# Fitting an antibody to BolA, mutation by mutation

The site studied here, on the gammaproteobacterial protein BolA, mixes charged and nonpolar side chains. A binder must cover the greasy groups without stranding the charged ones away from water or a partner, and it must do so without crowding either.

Target sequence: MTQLNNEIIQQKLREKISDAAEIRVAFDGSKAHIIVVLEAFASMRRIQKQQLIYGALEAEIADGSIHAVTMETLTPEEWDKVKMFR

Starting antibody Fv: VH: QVQLQQPGAEVVKPGASVRLSCKASGYTFTLYPMNWVKQRPGQGLEWIGNIFLADGITNHNEKFKSKATLTADTSSSTAYMQLSSLTSDDSAVYYCARGLDIPLNKEYWGQGTTLTVSS VL: DVQMTQSPASLSVSVGETVTITCRASENIKYLLAWYQQKQGKSPQLLVYAADILGAGVPSRFSGSGSGTQYSLKINSLQSEDFGSYYCQHLSDNSSTFGSGTKLEIK

Here is the predicted structure of the unmutated complex.
């Protein structure tokens, strides 16, 4: 039916992480690169951040429509300081 | 490994146009803007402009707005800069550069293309 | 457009000395400044971004500071591999400006 794209993946992430200040997705049909800006990351360990993002895309990873995920996980303060240097 | 590959040299005649290429590998091409920088022999760095590859938006240093056209081919992960109406002032090294990888605190630059405009 | 005034244009110093290079912006640029090192014949390499954050692999003898319109790069206990040219860069969402550069030479 509707094929996975940036907008669909972004919406799935937004549904799970509704208070994210920023969500960016680059999907090439196989691999997804994801940026999430979320205040709550300040109190999370790396594994917790990963589990939050993987959890939002669990079905797509399990059925193979997403083969690999890479991610950048930042607080809004970290993002504001660095976003112009990207 | 992230790499930005540029041809080493180009020689062109005054009045012509040239298209310089920057082939990216080792990262998701559309997630980072591509920047272009000019350096004349023995001189400093000048920012020409950039292209945001997700939506095709470009920004230019006003000095280069009519000189440089920035494009890309996402299927080949290649950024292009076309320079028009070439003069000897356009003889320089031209770099492409990808901005910061925030988790790694690392930027990536091509090796530069040396453009010589010669009659 | 933001103008960047970099000083000094050149320095002749000895290994072991401490060096400070400055950039002044024509308006408040709020930490949106990077520092680069360039060896002759090579691409620029990032030293500092966001005024005071070191890039990957950059030795701790390098440090950036500043706010508003005035920013500095400091090199403590200068090493032989530190000679070359240095540039500041202001970045915004739609433009960028490099400083004129500082050539750091061995005395």
């Amino acid at each position: 039916m509707t094929q996975l794209n940036n907008e669909i993946i972004q919406q799935k992430l937004r549904e799970k992480i509704s208070d994210a200040a920023e969500i960016r997705v680059a999907f090439d049909g196989s691999k997804a690169h994801i940026i999430v800006v979320l205040e709550a990351f300040a109190s999370m360990r790396r594994i917790q951040k990963q589990q939050l993002i993987y959890g939002a895309l669990e079905a797509e990873i399990a059925d193979g429509s997403i083969h690999a995920v890479t991610m950048e996980t930042l607080t809004p303060e970290e993002w504001d300081k660095v976003k112009m240097f990207r | 490994q992230v790499q930005l590959q540029q041809p080493g040299a180009e020689v062109v005649k005054p009045g012509a146009s040239v298209r310089l290429s920057c082939k990216a590998s080792g990262y998701t091409f559309t997630l980072y803007p591509m920047n272009w920088v000019k350096q004349r022999p023995g001189q400093g760095l000048e920012w020409i402009g950039n292209i945001f590859l997700a939506d095709g938006i470009t920004n230019h240093n006003e000095k280069f707005k009519s000189k440089a056209t920035l494009t890309a081919d996402t299927s080949s992960s290649t950024a292009y800069m076309q320079l028009s109406s070439l003069t000897s002032d356009d003889s320089a090294v031209y770099y492409c550069a990808r901005g910061l990888d925030i988790p790694l605190n690392k930027e990536y630059w091509g090796q530069g293309t040396t453009l010589t405009v010669s009659s | 457009d933001v103008q960047m005034t970099q000083s000094p244009a050149s320095l002749s110093v000895s290994v072991g000395e401490t060096v400070t290079i400055t950039c002044r912006a024509s308006e408040n640029i709020k930490y949106l400044l990077a520092w680069y090192q360039q060896k002759q014949g090579k691409s620029p390499q990032l030293l500092v971004y966001a005024a005071d954050i070191l890039g990957a692999g950059v030795p701790s003898r390098f440090s950036g500071s500043g706010s508003g319109t005035q920013y500095s790069l400091k090199i403590n206990s200068l090493q032989s591999e530190d000679f070359g040219s240095y540039y500041c860069q202001h970045l915004s969402d739609n433009s960028s400006t490099f400083g004129s550069g500082t050539k750091l030479e061995i005395k």

Every structure and outcome below came from computational prediction, and none was confirmed by experiment. Residues are numbered sequentially along each chain, not by an antibody convention. Each candidate was made from, and compared with, the incumbent, meaning the best design up to that point.

## Heavy-chain L100R + light-chain I53L

In this binder, heavy-chain L100R + light-chain I53L was predicted to reduce binding. The mutations put a positive charge into CDR-H3 and shifted a side-chain branch in CDR-L2. Neither the starting design nor the candidate could be placed reliably on the target, so contacts offered no explanation.

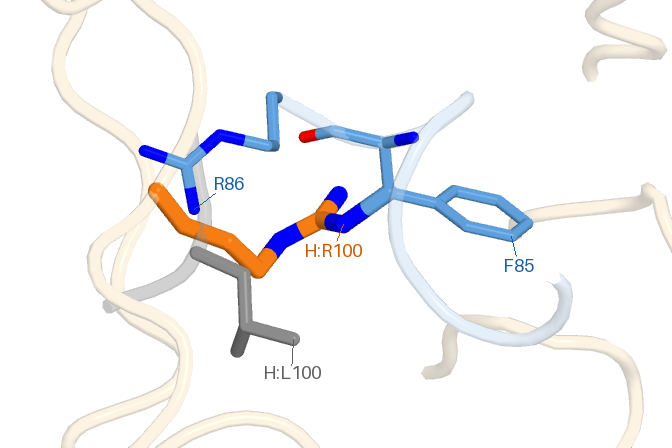
Heavy-chain L100R near target F85 and R86, with the old side chain gray, the new one orange and target residues blue. In every panel, a dashed line is a polar contact in that particular model; a bond that most other predictions lack is treated as absent in the text.

## Light-chain Y49F

With light-chain Y49F in place, the binder was predicted to roughly match the incumbent. Removing the hydroxyl from this framework ring left the binding pose as uncertain as before, and the starting design was retained.

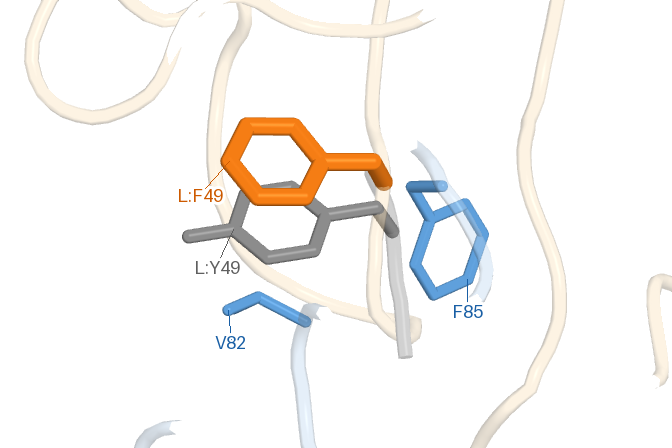
Light-chain Y49F with target V82 and F85.

## Light-chain L91V

After light-chain L91V, the binder was expected to gain affinity over the incumbent. A well-defined pose emerged, with the CDR-L3 valine resting against target M84 and F85. Valine is nonpolar like leucine but shorter, so it may have let those bulky target side chains settle closer. This candidate became the incumbent.

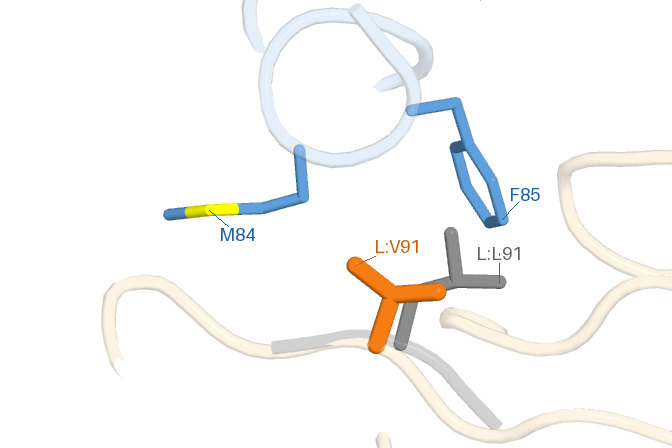
Light-chain L91V with target M84 and F85.

## Light-chain A50N

According to the prediction, light-chain A50N made the binder worse at holding the target. The CDR-L2 alanine had grazed target K81 and F85, whereas asparagine left no reliable pose. A larger, polar side chain may have been hard to accommodate so near the target's phenyl ring.

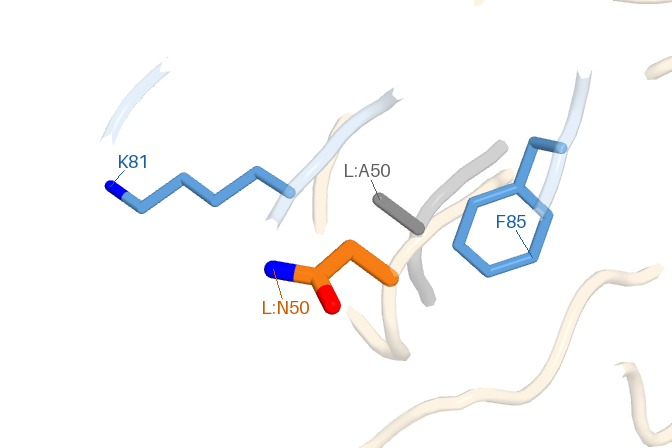
Light-chain A50N with target K81 and F85.

## Heavy-chain T30F + light-chain D93L

In this binder, heavy-chain T30F + light-chain D93L weakened predicted binding. The CDR-H1 threonine had made no consistent target contact, while the CDR-L3 aspartate had lain against target M84. Leucine might seem a natural neighbor for methionine, but the pose became uncertain, and either mutation could have been responsible.

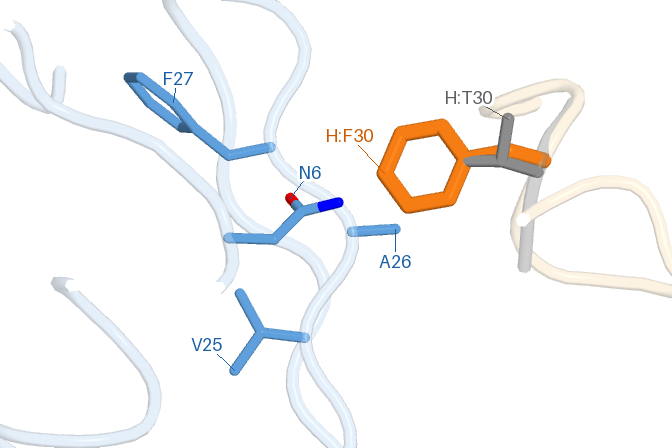
Heavy-chain T30F, laid onto the earlier design's pose, with target N6, V25, A26 and F27.

## Light-chain L32Y + L33I

With light-chain L32Y + L33I in place, the binder outperformed the incumbent in the prediction. In CDR-L1, L32 had touched only target M84. Tyrosine packed against target M84 and F85 and hydrogen-bonded to target D80, including its backbone. Light-chain I33 brushed target F85, as leucine had.

Nearby, light-chain K30 gained a salt bridge and Y31 a hydrogen bond, both to target D80, and light-chain I53 met target K81. Heavy-chain D101 also ceased to sit close to the like charge of target E72. Tyrosine's combination of ring and hydroxyl plausibly suited this boundary between polar and nonpolar surface, although the mutations were not tested separately. Both were carried forward.

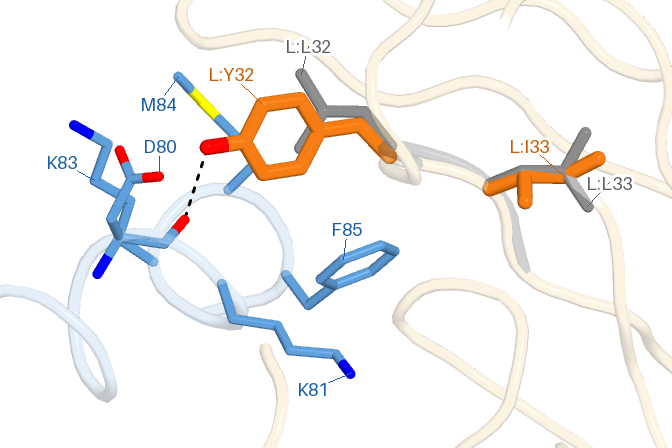
Light-chain L32Y + L33I with target D80, K81, K83, M84 and F85.

## Light-chain Y49E + A50S

After light-chain Y49E + A50S, the binder was expected to lose affinity relative to the incumbent. Glutamate kept tyrosine's contact with target F85 and formed a salt bridge to target R86, but gave up target V82. Serine hydrogen-bonded to the backbone of target K81 and exchanged contact with F85 for V82.

Heavy-chain I102 picked up target E72, but heavy-chain Y32 and P33 left target R86, and heavy-chain L100 lost its backbone hydrogen bond to target F85. The new polar bonds apparently did not repay what was disturbed.

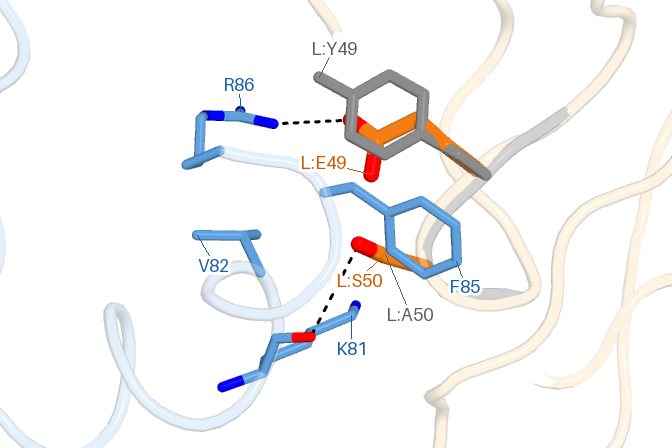
Light-chain Y49E + A50S, with the old binder laid onto the new pose, beside target K81, V82, F85 and R86.

## Heavy-chain G99A + light-chain Y32E

According to the prediction, heavy-chain G99A + light-chain Y32E made the binder far worse at holding the target. No dependable pose remained. Glutamate replaced the tyrosine bonded to target D80, perhaps setting acid against acid. Alanine added a methyl group where the CDR-H3 glycine had skimmed target F85 and R86, so crowding was also possible.

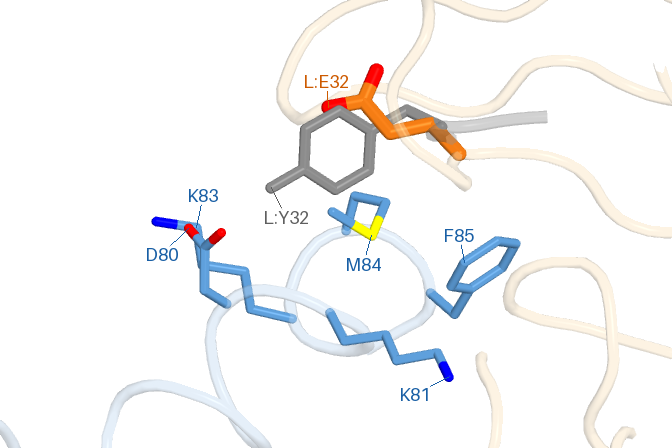
Light-chain Y32E with target D80, K81, K83, M84 and F85.

## Heavy-chain E107V + light-chain I53D

In this binder, heavy-chain E107V + light-chain I53D left predicted binding about the same. Position 107 in CDR-H3 had no stable target contact with either side chain. At light-chain 53, packing against target K81 gave way to a salt bridge with it, while light-chain Y49 lost target V82. Exposed salt bridges compete with water and often yield little net gain. The incumbent stayed.

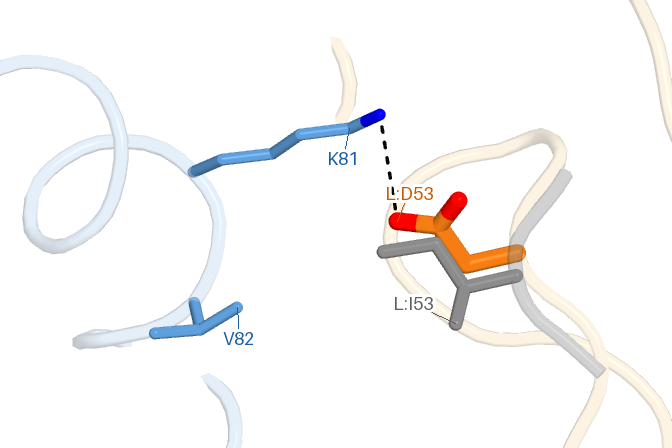
Light-chain I53D with target K81 and V82.

## Heavy-chain P103E

With heavy-chain P103E in place, the modelled binder was about level with the incumbent. Proline and glutamate both lay against target E72. The added negative charge brought no evident penalty, perhaps because it could point toward solvent, and the mutation was not kept.

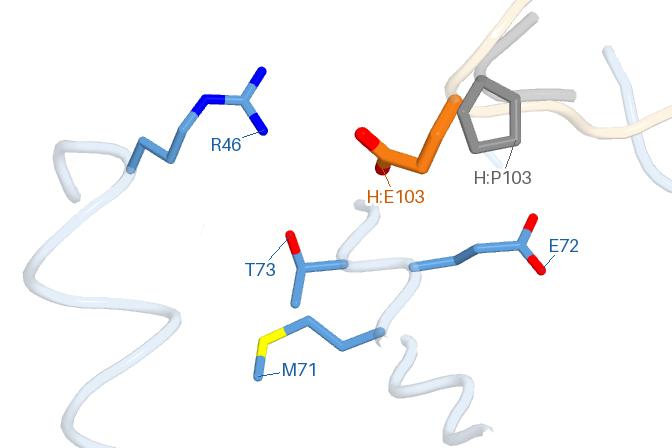
Heavy-chain P103E with target R46, M71, E72 and T73.

## Light-chain Y32R + A34M

After light-chain Y32R + A34M, the binder showed a large loss in predicted affinity. Arginine could in principle have paired with target D80, but it lacked the ring that had covered target M84 and F85. Methionine added bulk where the CDR-L1 alanine already touched target F85. The pose was no longer reliable, and the separate effects could not be resolved.

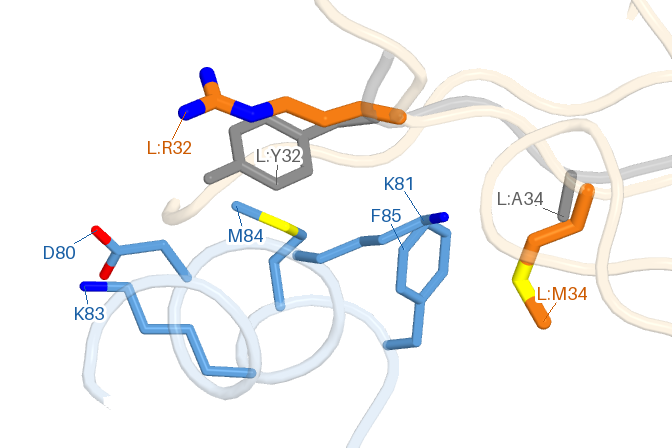
Light-chain Y32R + A34M with target D80, K81, K83, M84 and F85.

## Light-chain Y32N

According to the prediction, light-chain Y32N loosened the binder's hold on the target. Asparagine still touched target M84 but lost the packing on F85 and the hydrogen bonding to D80. This single mutation showed that the tyrosine mattered in the model. Polarity alone was insufficient, probably because the shorter side chain lacked reach and surface area.

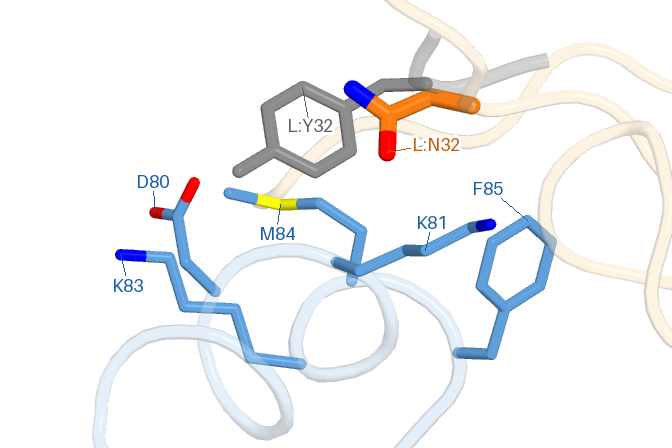
Light-chain Y32N with target D80, K81, K83, M84 and F85.

## Light-chain K30Y + A34M

In this binder, light-chain K30Y + A34M was predicted to reduce binding sharply, and the pose became uncertain. The first mutation removed the CDR-L1 charge paired with target D80, and the second again enlarged a residue facing target F85. Both candidates containing A34M fared far worse, which suggested crowding, although each also changed a partner of target D80.

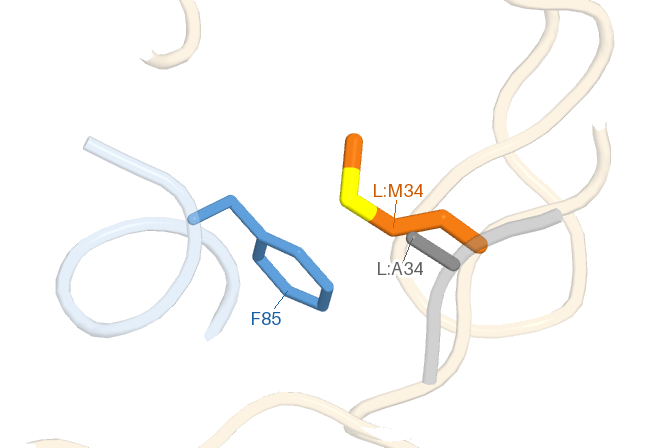
Light-chain A34M with target F85.

## Light-chain Y32F + A34V

With light-chain Y32F + A34V in place, the binder was predicted to underperform the incumbent. Phenylalanine preserved the packing on target M84 and F85, and valine still met F85. However, position 32 no longer hydrogen-bonded to target D80, and light-chain K30 and Y31 lost their bonds to it too. Heavy-chain I102 also left target R86. The missing hydroxyl may have helped organize the network around target D80, though the larger valine could also have shifted the loop.

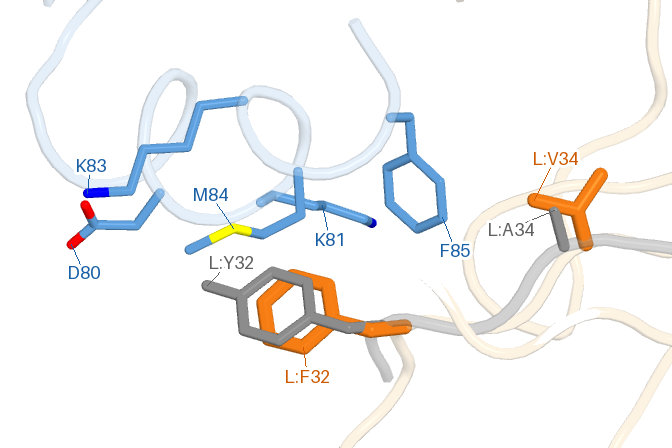
Light-chain Y32F + A34V with target D80, K81, K83, M84 and F85.

## Light-chain I33M + A50L

After light-chain I33M + A50L, the binder was expected to have far lower affinity than the incumbent. I33 had only grazed target F85, while A50 had sat against target K81 and F85. The candidate had no trustworthy pose. As with asparagine earlier, a larger residue at light-chain 50 may have run out of room, although I33M could have contributed.

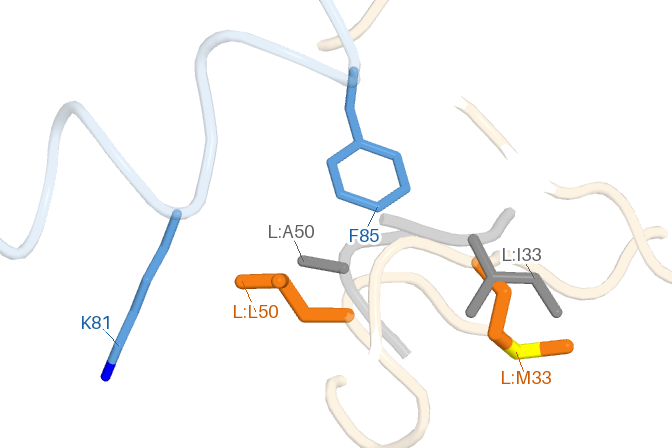
Light-chain I33M + A50L with target K81 and F85.

## Light-chain Y49S

According to the prediction, light-chain Y49S made the binder worse at holding the target. Tyrosine had packed against target V82 and F85, whereas serine made no consistent contact. Serine retained a hydroxyl, so the loss pointed to the ring's size and nonpolar surface. A framework residue had evidently been part of the interface.

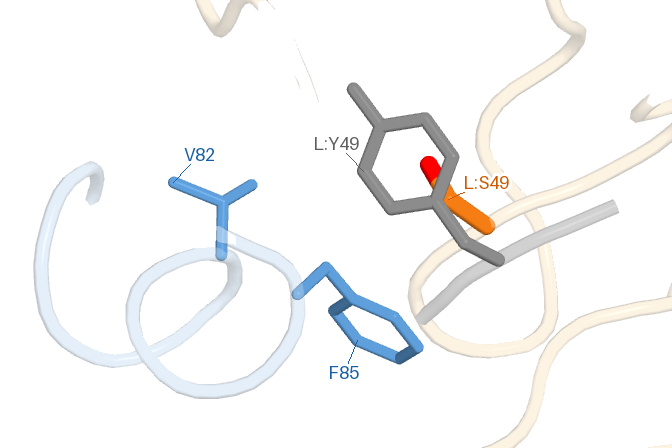
Light-chain Y49S with target V82 and F85.

## Heavy-chain T28V + L31A

In this binder, heavy-chain T28V + L31A greatly boosted predicted binding. In CDR-H1, threonine had scarcely reached target A26, whereas valine packed against A26, K31 and H33 on the target's strands. Alanine gave up leucine's contact with target A26, kept target H33, and hydrogen-bonded through its backbone to target R86.

Replacing a hydroxyl with a methyl group probably favored packing, while trimming the leucine may have let the loop approach more closely. Neither mutation was tested alone, so the credit belonged to the pair, which was carried forward.

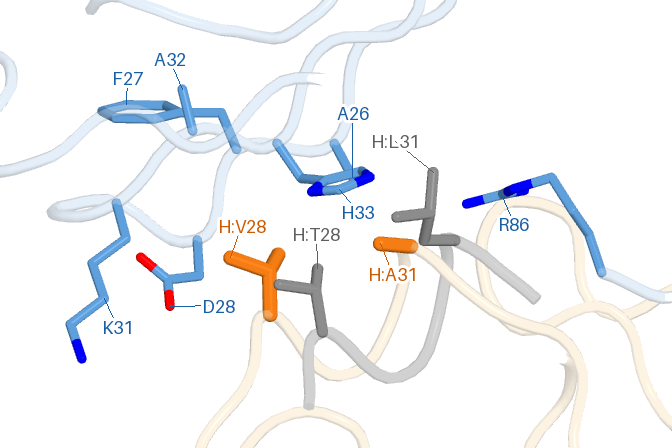
Heavy-chain T28V + L31A with target A26, F27, D28, K31, A32, H33 and R86.

## Heavy-chain I102F

With heavy-chain I102F in place, the binder was predicted to perform about as well as the incumbent. The CDR-H3 isoleucine had packed against target E72, V82 and R86. Phenylalanine kept V82, reached L74 and E78, and made a backbone hydrogen bond to E72, which heavy-chain Y32 now hydrogen-bonded as well.

In exchange, heavy-chain A31 lost its bond to target R86, heavy-chain P103 left target E72, and light-chain A50 left target F85. Gains and losses seemed to cancel, and isoleucine was retained.

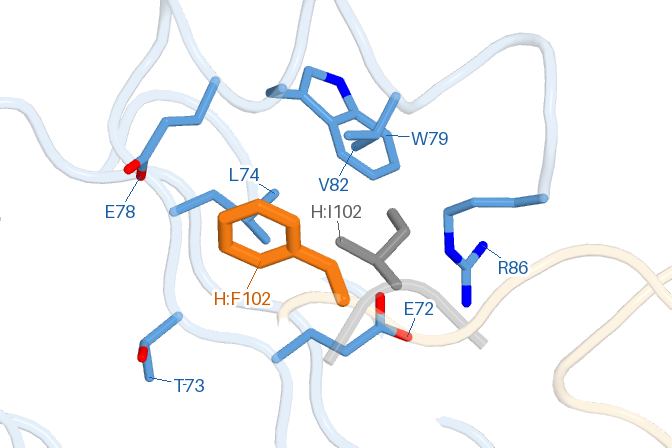
Heavy-chain I102F with target E72, T73, L74, E78, W79, V82 and R86.

## The final design and what the target favored

The best design combined heavy-chain T28V + L31A with light-chain L32Y + L33I + L91V. It had a confidently modelled interface and was predicted to bind far better than the start.

Final sequence: VH: QVQLQQPGAEVVKPGASVRLSCKASGYVFTAYPMNWVKQRPGQGLEWIGNIFLADGITNHNEKFKSKATLTADTSSSTAYMQLSSLTSDDSAVYYCARGLDIPLNKEYWGQGTTLTVSS VL: DVQMTQSPASLSVSVGETVTITCRASENIKYYIAWYQQKQGKSPQLLVYAADILGAGVPSRFSGSGSGTQYSLKINSLQSEDFGSYYCQHVSDNSSTFGSGTKLEIK

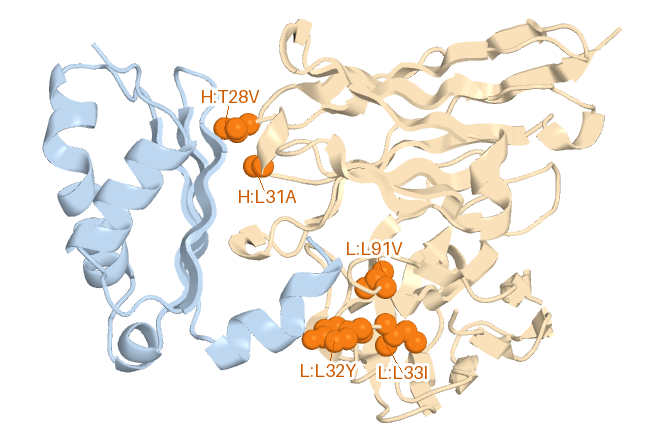
The final complex, with the target pale blue, the binder pale orange and the side chains differing from the start as orange spheres.

The predictions favored a close fit around the target's C-terminal helix, especially M84 and F85. That meant aromatic rings at light-chain 32 and 49, a compact valine at 91, and alanines at 34 and 50. Tyrosine suited light-chain 32 best among the residues tried, covering nonpolar surface while joining light-chain K30 and Y31 in bonding to target D80. Target K81 met light-chain I53 and formed a salt bridge with light-chain D52.

On the heavy chain, the predictions favored small nonpolar residues, V28 and A31, against the target's strands. Heavy-chain A31, Y32, P33 and I102 surrounded target R86, while the backbone of heavy-chain L100 bonded to that of target F85. Heavy-chain 102, 103 and 107 and light-chain 53 tolerated some change without a predicted benefit.

The changes to avoid, by these predictions, were removing the ring at light-chain 32 or 49, giving up the bonds to target D80, and probably adding bulk at light-chain 34 or 50. A new salt bridge was no assurance of improvement when existing contacts were lost along with it.